# Mutations in a nanobody against Moritella YfcL

The target is the YfcL protein of Moritella: MSKATYQSKLMEKLDGFVEQGTSDQLFAAEYLHSHVIFATAKCENIGKIYPHDIKFQVVHSLRDALVANELTPRKQELVLSMWDAINNH

The starting nanobody, numbered sequentially along its chain: EVQLVESGGGLVQPGRSLTLSCAASGFDLGIFLMGWYRQAPGKQRELVAAILSGNTIYADSVKGRFTISRDNAKNSIYLQMNSLRPEDTALYYCARPSGVRGSGDYFYWGQGTQVTVSS

The predicted pose of the binder on its target:
């Protein structure tokens, strides 16, 4: 229950960036959508249902992607900045 | 435009194998979550397998039998289904989470490919 509310809240915040967005902001929001959905599914598979579990898993998967050089440095900054904006407020 | 086209379904006997394919266009699938979902008649759609950045998730019912994979050069994902059972009978969908703002289910879906496992 609280997991579903947390995911929905994050998705609403991301939708706000897509509405206003530059192409970079649209990319970062869609990229983060993938990581949020995956983290939620992974947490469900192991029975971890609280927002802090999902938050931790998102951070973990973003770090793995960054280590793999999946994004340019500029896009990395956009993604991490956007994650900070939606996660802490 | 995002498009997902599934193929490879069919009628097979229990214990046999099938490989499903999903070709993506309109985006680079290599950096986004891609998944296989299935829906049997009268049941809700369920996650079968997903892949993101080299990490995979499987439904418990398919672990050890199904393998999701990705070929970035072909912008495609696959589902290798081994040791098929009648309970695997379903319409199989390829999907990408994250849709256009205002999308009701937040997914792009393909049209589906039918897998039927029967004697």
């Amino acid at each position: 229950m609280s997991k579903a509310t947390y995911q929905s809240k994050l998705m609403e915040k991301l939708d706000g960036f897509v509405e206003q967005g530059t192409s970079d902001q649209l990319f970062a929001a869609e990229y983060l959508h993938s990581h949020v959905i995956f983290a939620t599914a992974k947490c469900e598979n192991i029975g971890k249902i609280y927002p802090h579990d999902i938050k931790f898993q998102v951070v973990h998967s973003l770090r793995d992607a960054l280590v793999a050089n999946e994004l340019t440095p500029r896009k990395q900054e956009l993604v991490l900045s956007m994650w900070d904006a939606i996660n802490n407020h | 435009e995002v498009q997902l086209v599934e193929s490879g379904g069919g009628l097979v006997q229990p214990g046999r194998s099938l490989t499903l394919s999903c070709a993506a266009s309109g985006f680079d699938l290599g950096i986004f979550l891609m998944g296989w979902y299935r829906q049997a008649p009268g049941k809700q759609r369920e996650l079968v397998a997903a892949i993101l950045s080299g990490n995979t998730i499987y439904a418990d019912s398919v672990k050890g039998r199904f393998t999701i994979s990705r070929d970035n050069a072909k912008n495609s994902i696959y589902l290798q289904m081994n040791s098929l059972r009648p309970e695997d009978t379903a319409l199989y969908y390829c999907a990408r989470p994250s849709g256009v703002r205002g999308s009701g289910d937040y997914f792009y879906w393909g049209q589906g490919t039918q897998v039927t496992v029967s004697s």

All structures and binding effects described here are computed predictions, not measurements.

## S98K

Replacing S98 in the nanobody's CDR3 with lysine leaves predicted binding essentially unchanged. The serine only grazes target E30 and H33. The mutant has a backbone hydrogen bond between K98 and H33, and nanobody N55 gains a hydrogen bond to target D64, but these bring no net advantage. The starting design remains the reference, the best design so far.

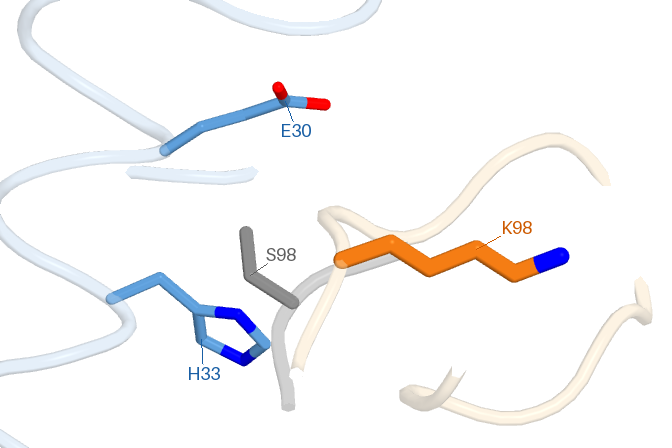
S98K beside target E30 and H33, with the old side chain in gray, the new one in orange and target residues in blue. The close-ups each come from a single predicted structure, whose polar contacts are dashed; the text follows the consensus of the predictions, so the two can differ.

## F32V

F32V, in CDR1, makes little difference to predicted binding and is not kept. Phenylalanine lies against target F27, E30 and Y31, whereas valine reaches only E30. The aromatic contacts may be dispensable, or a new salt bridge between nanobody R101 and target D15 may offset their loss.

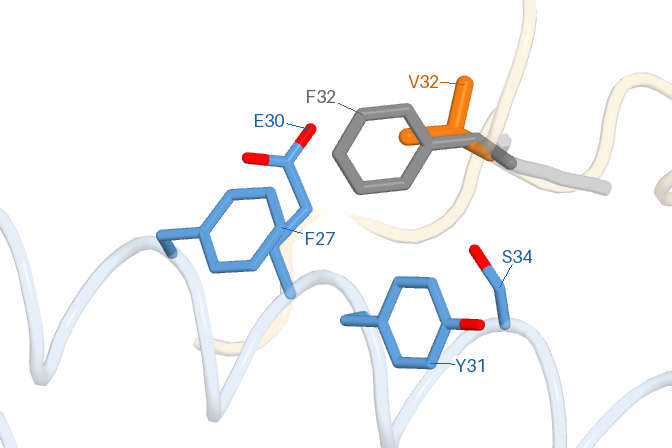
F32V with target F27, E30, Y31 and S34.

## G30N

Predicted binding holds level with the CDR1 mutation G30N. Neither glycine nor asparagine makes a lasting contact with the target, so the added amide has no evident partner. The reference stands.

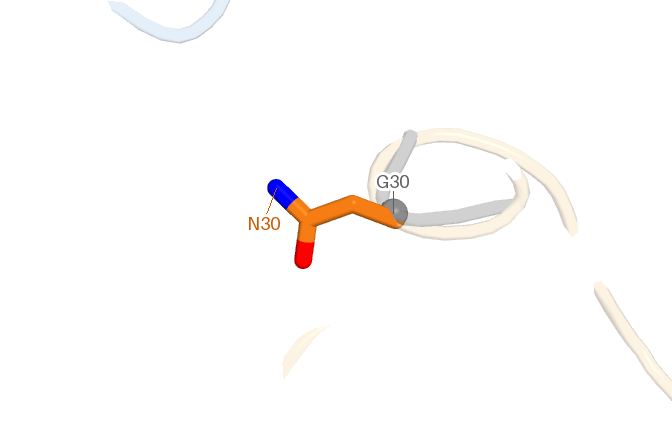
G30N, with no target residue near enough to show.

## T56I

In CDR2, T56I has no appreciable effect on predicted binding. Threonine and isoleucine both merely brush target F38, probably too lightly for added hydrophobic surface to matter. Threonine stays.

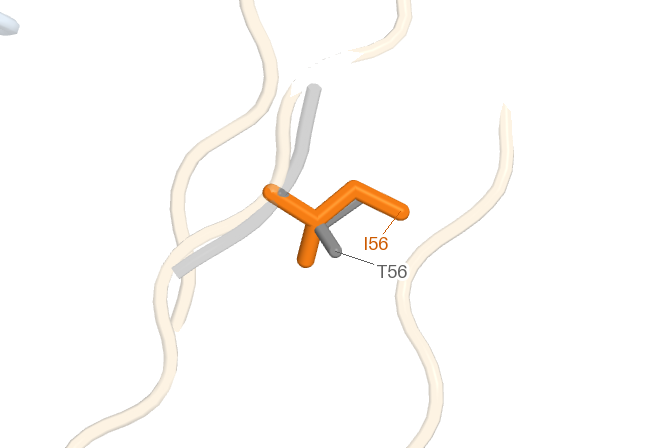
Close-up of the T56I mutation.

## P97W

P97W, in CDR3, reduces predicted binding. Proline rests against target I37, and tryptophan keeps that contact while adding H33, so lost contact is not the explanation. The bulky indole may fit poorly, or the loop may need proline's restricted backbone. Proline is retained.

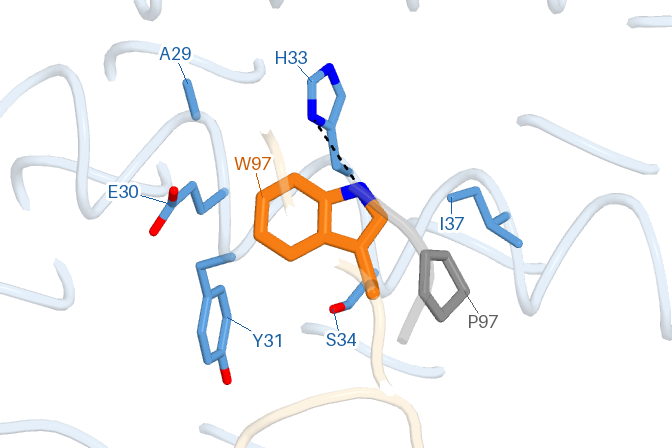
P97W among target A29, E30, Y31, H33, S34 and I37.

## S53N

The CDR2 mutant S53N is predicted to bind about as well as the reference. Serine's hydrogen bond to target E70 gives way to glancing contacts with H35, A65 and E70. That bond appears to be worth little, as is common where water competes for the same groups. The mutation is set aside.

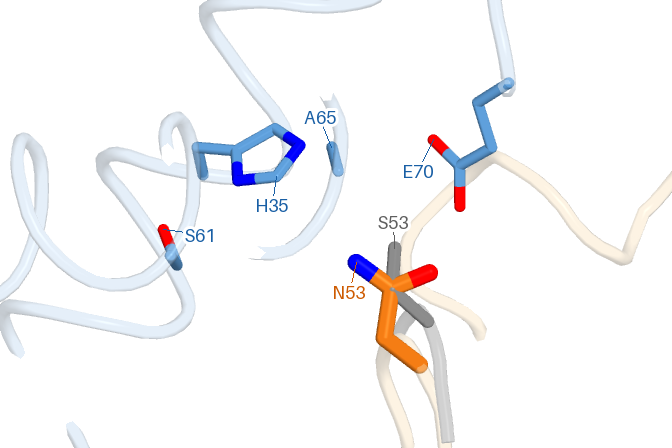
S53N near target H35, S61, A65 and E70.

## T56Y

With T56Y in CDR2, predicted binding is practically unchanged. Even an aromatic ring only skims target F38, and a salt bridge gained between nanobody R101 and target D15 yields no clear benefit. The reference keeps T56.

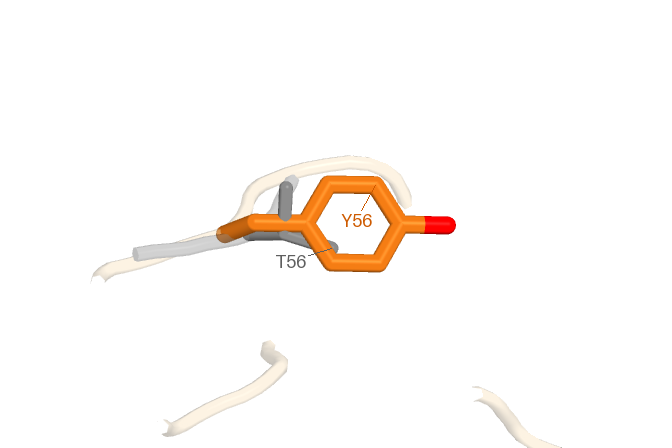
Close-up of the T56Y mutation.

## L33A

Shortening CDR1 residue L33 to alanine improves predicted binding. Alanine gives up leucine's contact with target I37 but preserves the backbone hydrogen bond to S34 and the packing against S34 and F38. Nearby, nanobody A50 now meets target F38, while nanobody L52 loses touch with target S34.

A plausible reading is that leucine crowds this part of the interface, and that a methyl group lets the nanobody settle better against the target helix. The L33A mutant becomes the reference.

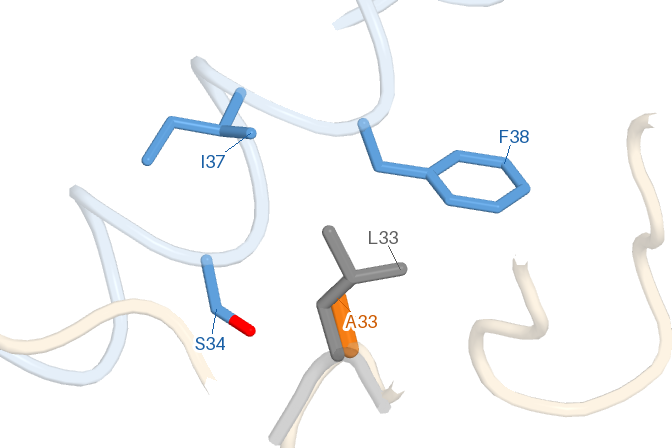
L33A facing target S34, I37 and F38.

## I31L

Against the new reference, I31L in CDR1 leaves predicted binding much the same. Both isomers contact target F27, Y31 and E70, which suggests that this patch is indifferent to where the side chain branches. Nanobody F32 also picks up a contact with target S34. Isoleucine stays.

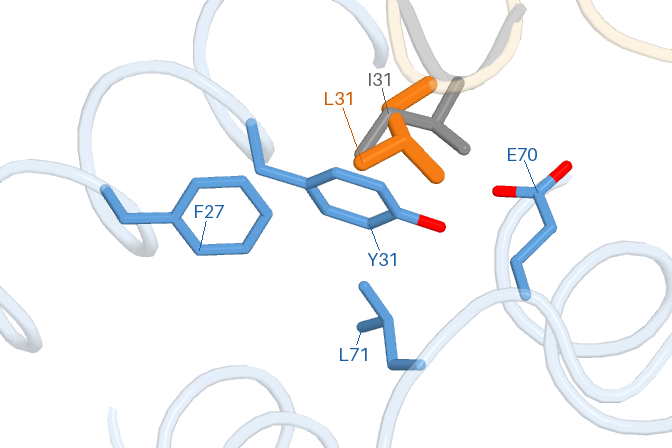
I31L with target F27, Y31, E70 and L71.

## Y58L

Y58L, in CDR2, is neutral for predicted binding and is not adopted. Either residue makes a backbone hydrogen bond to target N45, an interaction that seems not to need the aromatic ring. Nanobody F32 again gains contact with target S34.

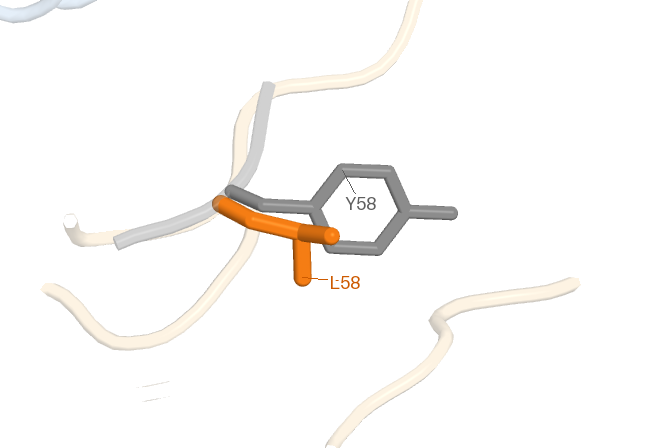
Close-up of the Y58L mutation.

## G99L

Predicted binding improves when G99 in CDR3 becomes leucine. Glycine offers only a backbone hydrogen bond to target H33. Leucine nestles among target L14, V18, A29, E30 and H33, and the backbone bond now goes to E30.

Burying a nonpolar side chain against L14, V18 and A29 is the likely source of the gain. It apparently outweighs the loss of nanobody V100's contact with target V18 and of nanobody Y106's hydrogen bond to target D15. G99L joins L33A in the reference.

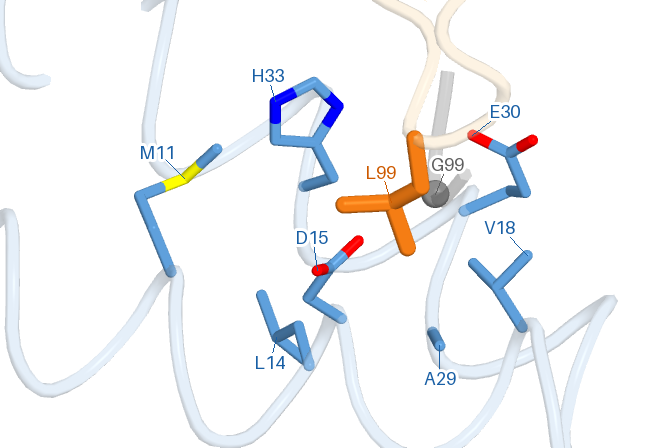
G99L among target M11, L14, D15, V18, A29, E30 and H33.

## L52F

The CDR2 mutation L52F greatly reduces predicted binding. Leucine sits against target H35 and F38. Phenylalanine keeps both and adds S34, while nanobody P97 gains contact with target H33. These contacts alone do not explain so large a penalty, but the rigid ring may be too big for the space against the helix. Leucine is retained.

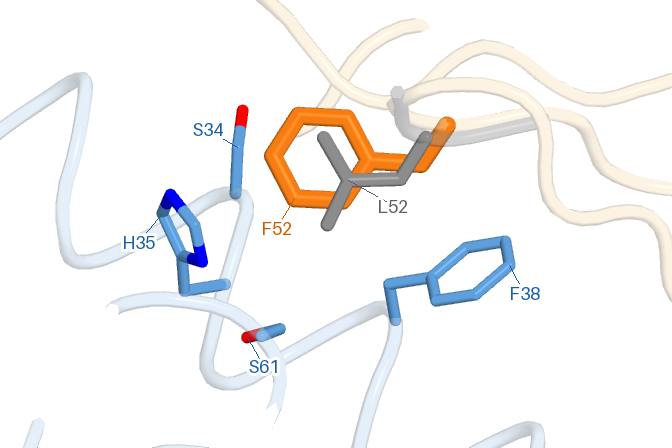
L52F beside target S34, H35, F38 and S61.

## I31Y

I31Y, in CDR1, produces no clear change in predicted binding. The new tyrosine preserves the contacts with target F27, Y31 and E70 and extends to L71, while nanobody F32 gains contact with target F27. The site seems to have room for a ring without rewarding it, and the reference keeps isoleucine.

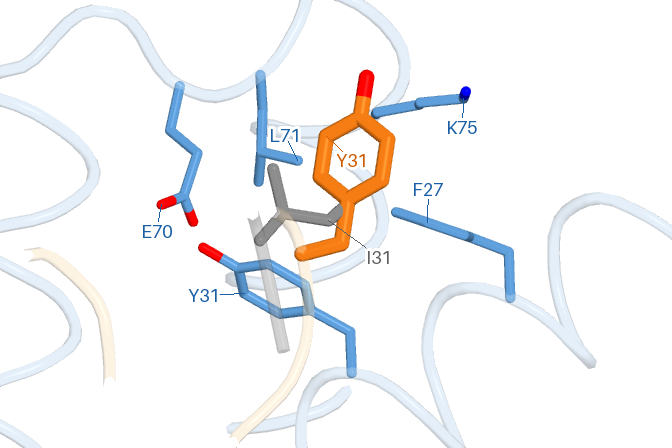
Nanobody I31Y with target F27, Y31, E70, L71 and K75.

## N55F

Exchanging N55 in CDR2 for phenylalanine leaves predicted binding about level. Asparagine touches target F38 and hydrogen-bonds to D64, whereas the ring spreads over F38, H60, S61 and D64. Nanobody T56 gains a backbone hydrogen bond to target K42, and nanobody R101 a salt bridge with target E19. These gains may roughly balance the lost bond. N55 stays.

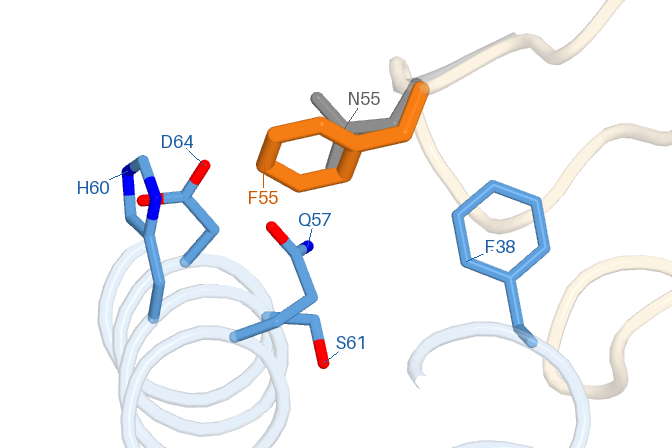
N55F near target F38, Q57, H60, S61 and D64.

## S98K alongside L33A and G99L

Made in the reference carrying L33A and G99L, the CDR3 mutation S98K improves predicted binding. Direct contact hardly accounts for this, since serine grazes target E30 and H33 and lysine only brushes H33.

The main differences lie elsewhere. Nanobody R101 trades its salt bridge with target D15 for packing and a salt bridge with E19. Nanobody T56 gains a backbone hydrogen bond to target K42, while nanobody L99 loses its own to target E30.

Lysine may alter how the loop sits, or its charge may complement this acidic region from a distance. Because the same mutation is neutral in the starting design, any such effect appears to depend on A33, L99 or both. S98K is carried forward.

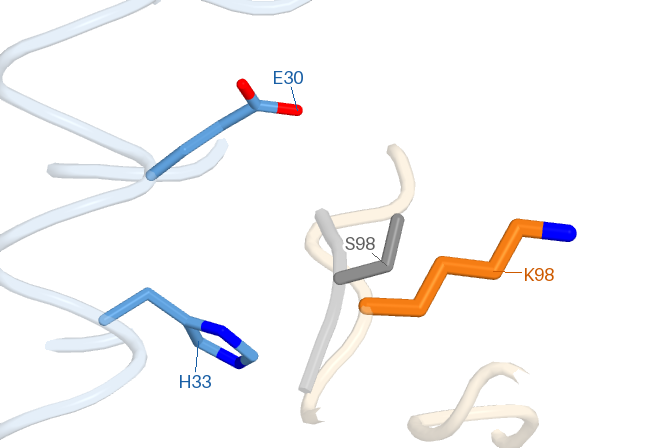
S98K in the nanobody carrying L33A and G99L, with target E30 and H33.

## L99V

Predicted binding is sharply reduced by L99V in CDR3. Valine still touches target D15, V18, E30 and H33 but no longer reaches L14 or A29. Shorter by one carbon and branched nearer the backbone, it probably leaves the hydrophobic recess underfilled.

The backbone hydrogen bonds from nanobody T56 to target K42 and from nanobody G102 to target D15 also disappear. New interactions of nanobody Y106 with target D15 and H33 do not compensate, and leucine stays.

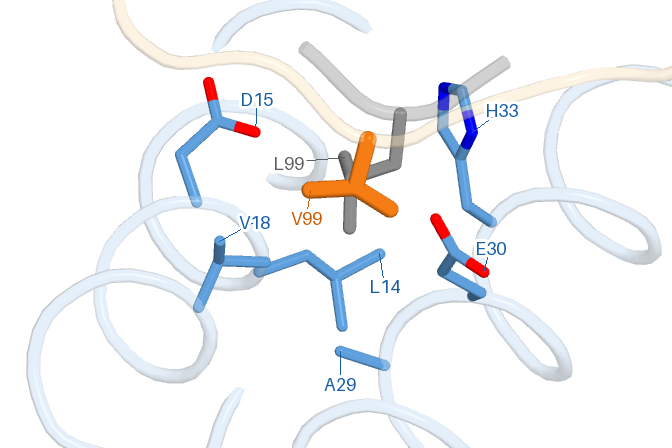
L99V among target L14, D15, V18, A29, E30 and H33.

## I57Y

The CDR2 mutant I57Y shows reduced predicted binding. Isoleucine lies along target F38, A41, K42 and N45. Tyrosine keeps F38 and N45, hydrogen-bonding to the latter, but loses A41 and K42. The backbone bonds from nanobody T56 and Y58 to target K42 and N45 are also lost, suggesting that the ring pushes this stretch away from the helix. The reference keeps I57.

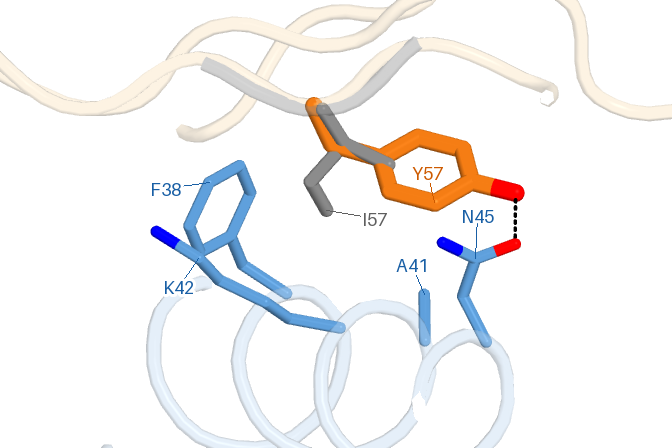
I57Y against target F38, A41, K42 and N45.

## F32M

F32M, in CDR1, leaves predicted binding virtually unchanged. Phenylalanine contacts target E30 in this reference, and methionine contacts S34 instead. As with valine, the position seems not to require a ring. The mutation is not kept.

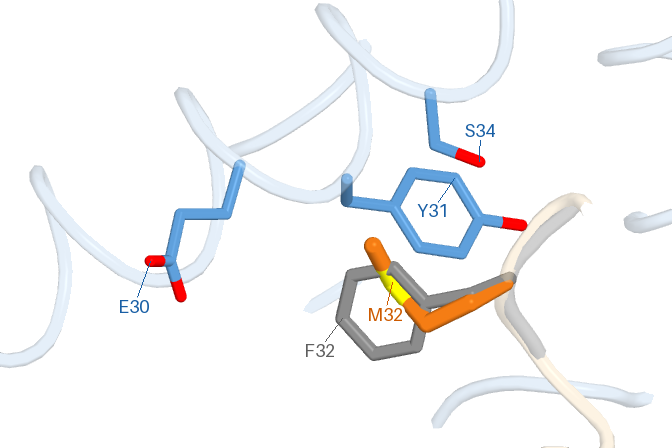
F32M with target E30, Y31 and S34.

## K98G

Removing the side chain in the CDR3 mutant K98G reduces predicted binding. Like lysine, glycine has only marginal contact with the target, here at E30 and H33. Other CDR3 residues gain interactions, but CDR2 loses the hydrogen bonds from N55 and T56 to target D64 and K42, along with I57's contact with target N45. Added flexibility or lost charge may shift how the nanobody sits, though the mutant does not separate these causes. K98 is retained.

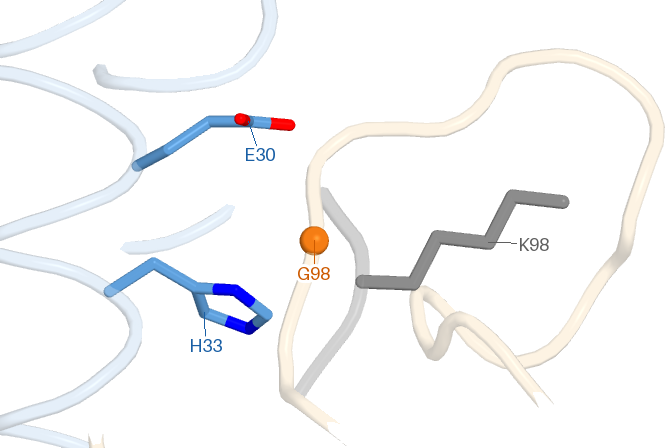
K98G beside target E30 and H33.

## L33A, S98K and G99L together

The best design overall carries L33A, S98K and G99L. Its predicted binding is greatly improved over the start, and its interface is modelled with confidence.

Final sequence: EVQLVESGGGLVQPGRSLTLSCAASGFDLGIFAMGWYRQAPGKQRELVAAILSGNTIYADSVKGRFTISRDNAKNSIYLQMNSLRPEDTALYYCARPKLVRGSGDYFYWGQGTQVTVSS

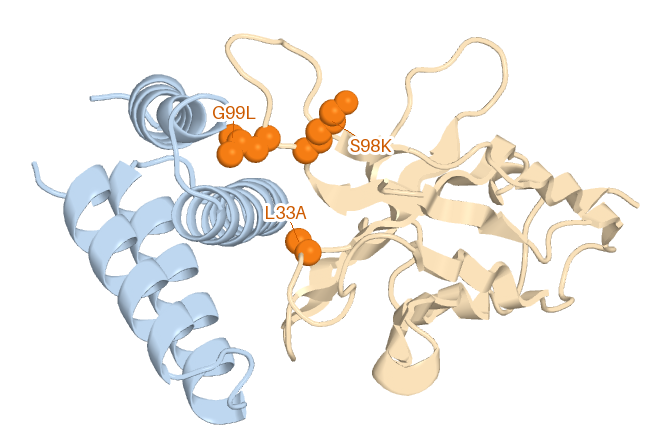
The final complex, with YfcL in pale blue, the nanobody in pale orange and the side chains of A33, K98 and L99 as orange spheres.

## What YfcL asks of a binder

In CDR3, the predictions favor a nonpolar side chain at position 99 long enough to reach target L14 and A29, with leucine preferred to both glycine and valine. They also favor proline at 97, against target I37, and lysine at 98 once A33 and L99 are present. Nanobody R101 and G102 supply polar contacts to target E19 and D15, although no mutant tests them directly.

Along the target helix from S34 to N45, fit appears to count for more than size. The favored nanobody residues are a small alanine at 33, leucine at 52 and isoleucine at 57, all gathered around target F38, with the backbone at 56 and 58 hydrogen-bonded to target K42 and N45. Nanobody positions 30, 31, 32, 53, 55, 56 and 58 accept the substitutions tried without clear gain or loss.

The predictions disfavor aromatic bulk at nanobody positions 52, 57 and 97, glycine at 98 and a shortened side chain at 99. Extra contacts alone are a poor guide: the favored binder fills the hydrophobic recess near target L14 while keeping aliphatic side chains of modest size against the helix bearing F38.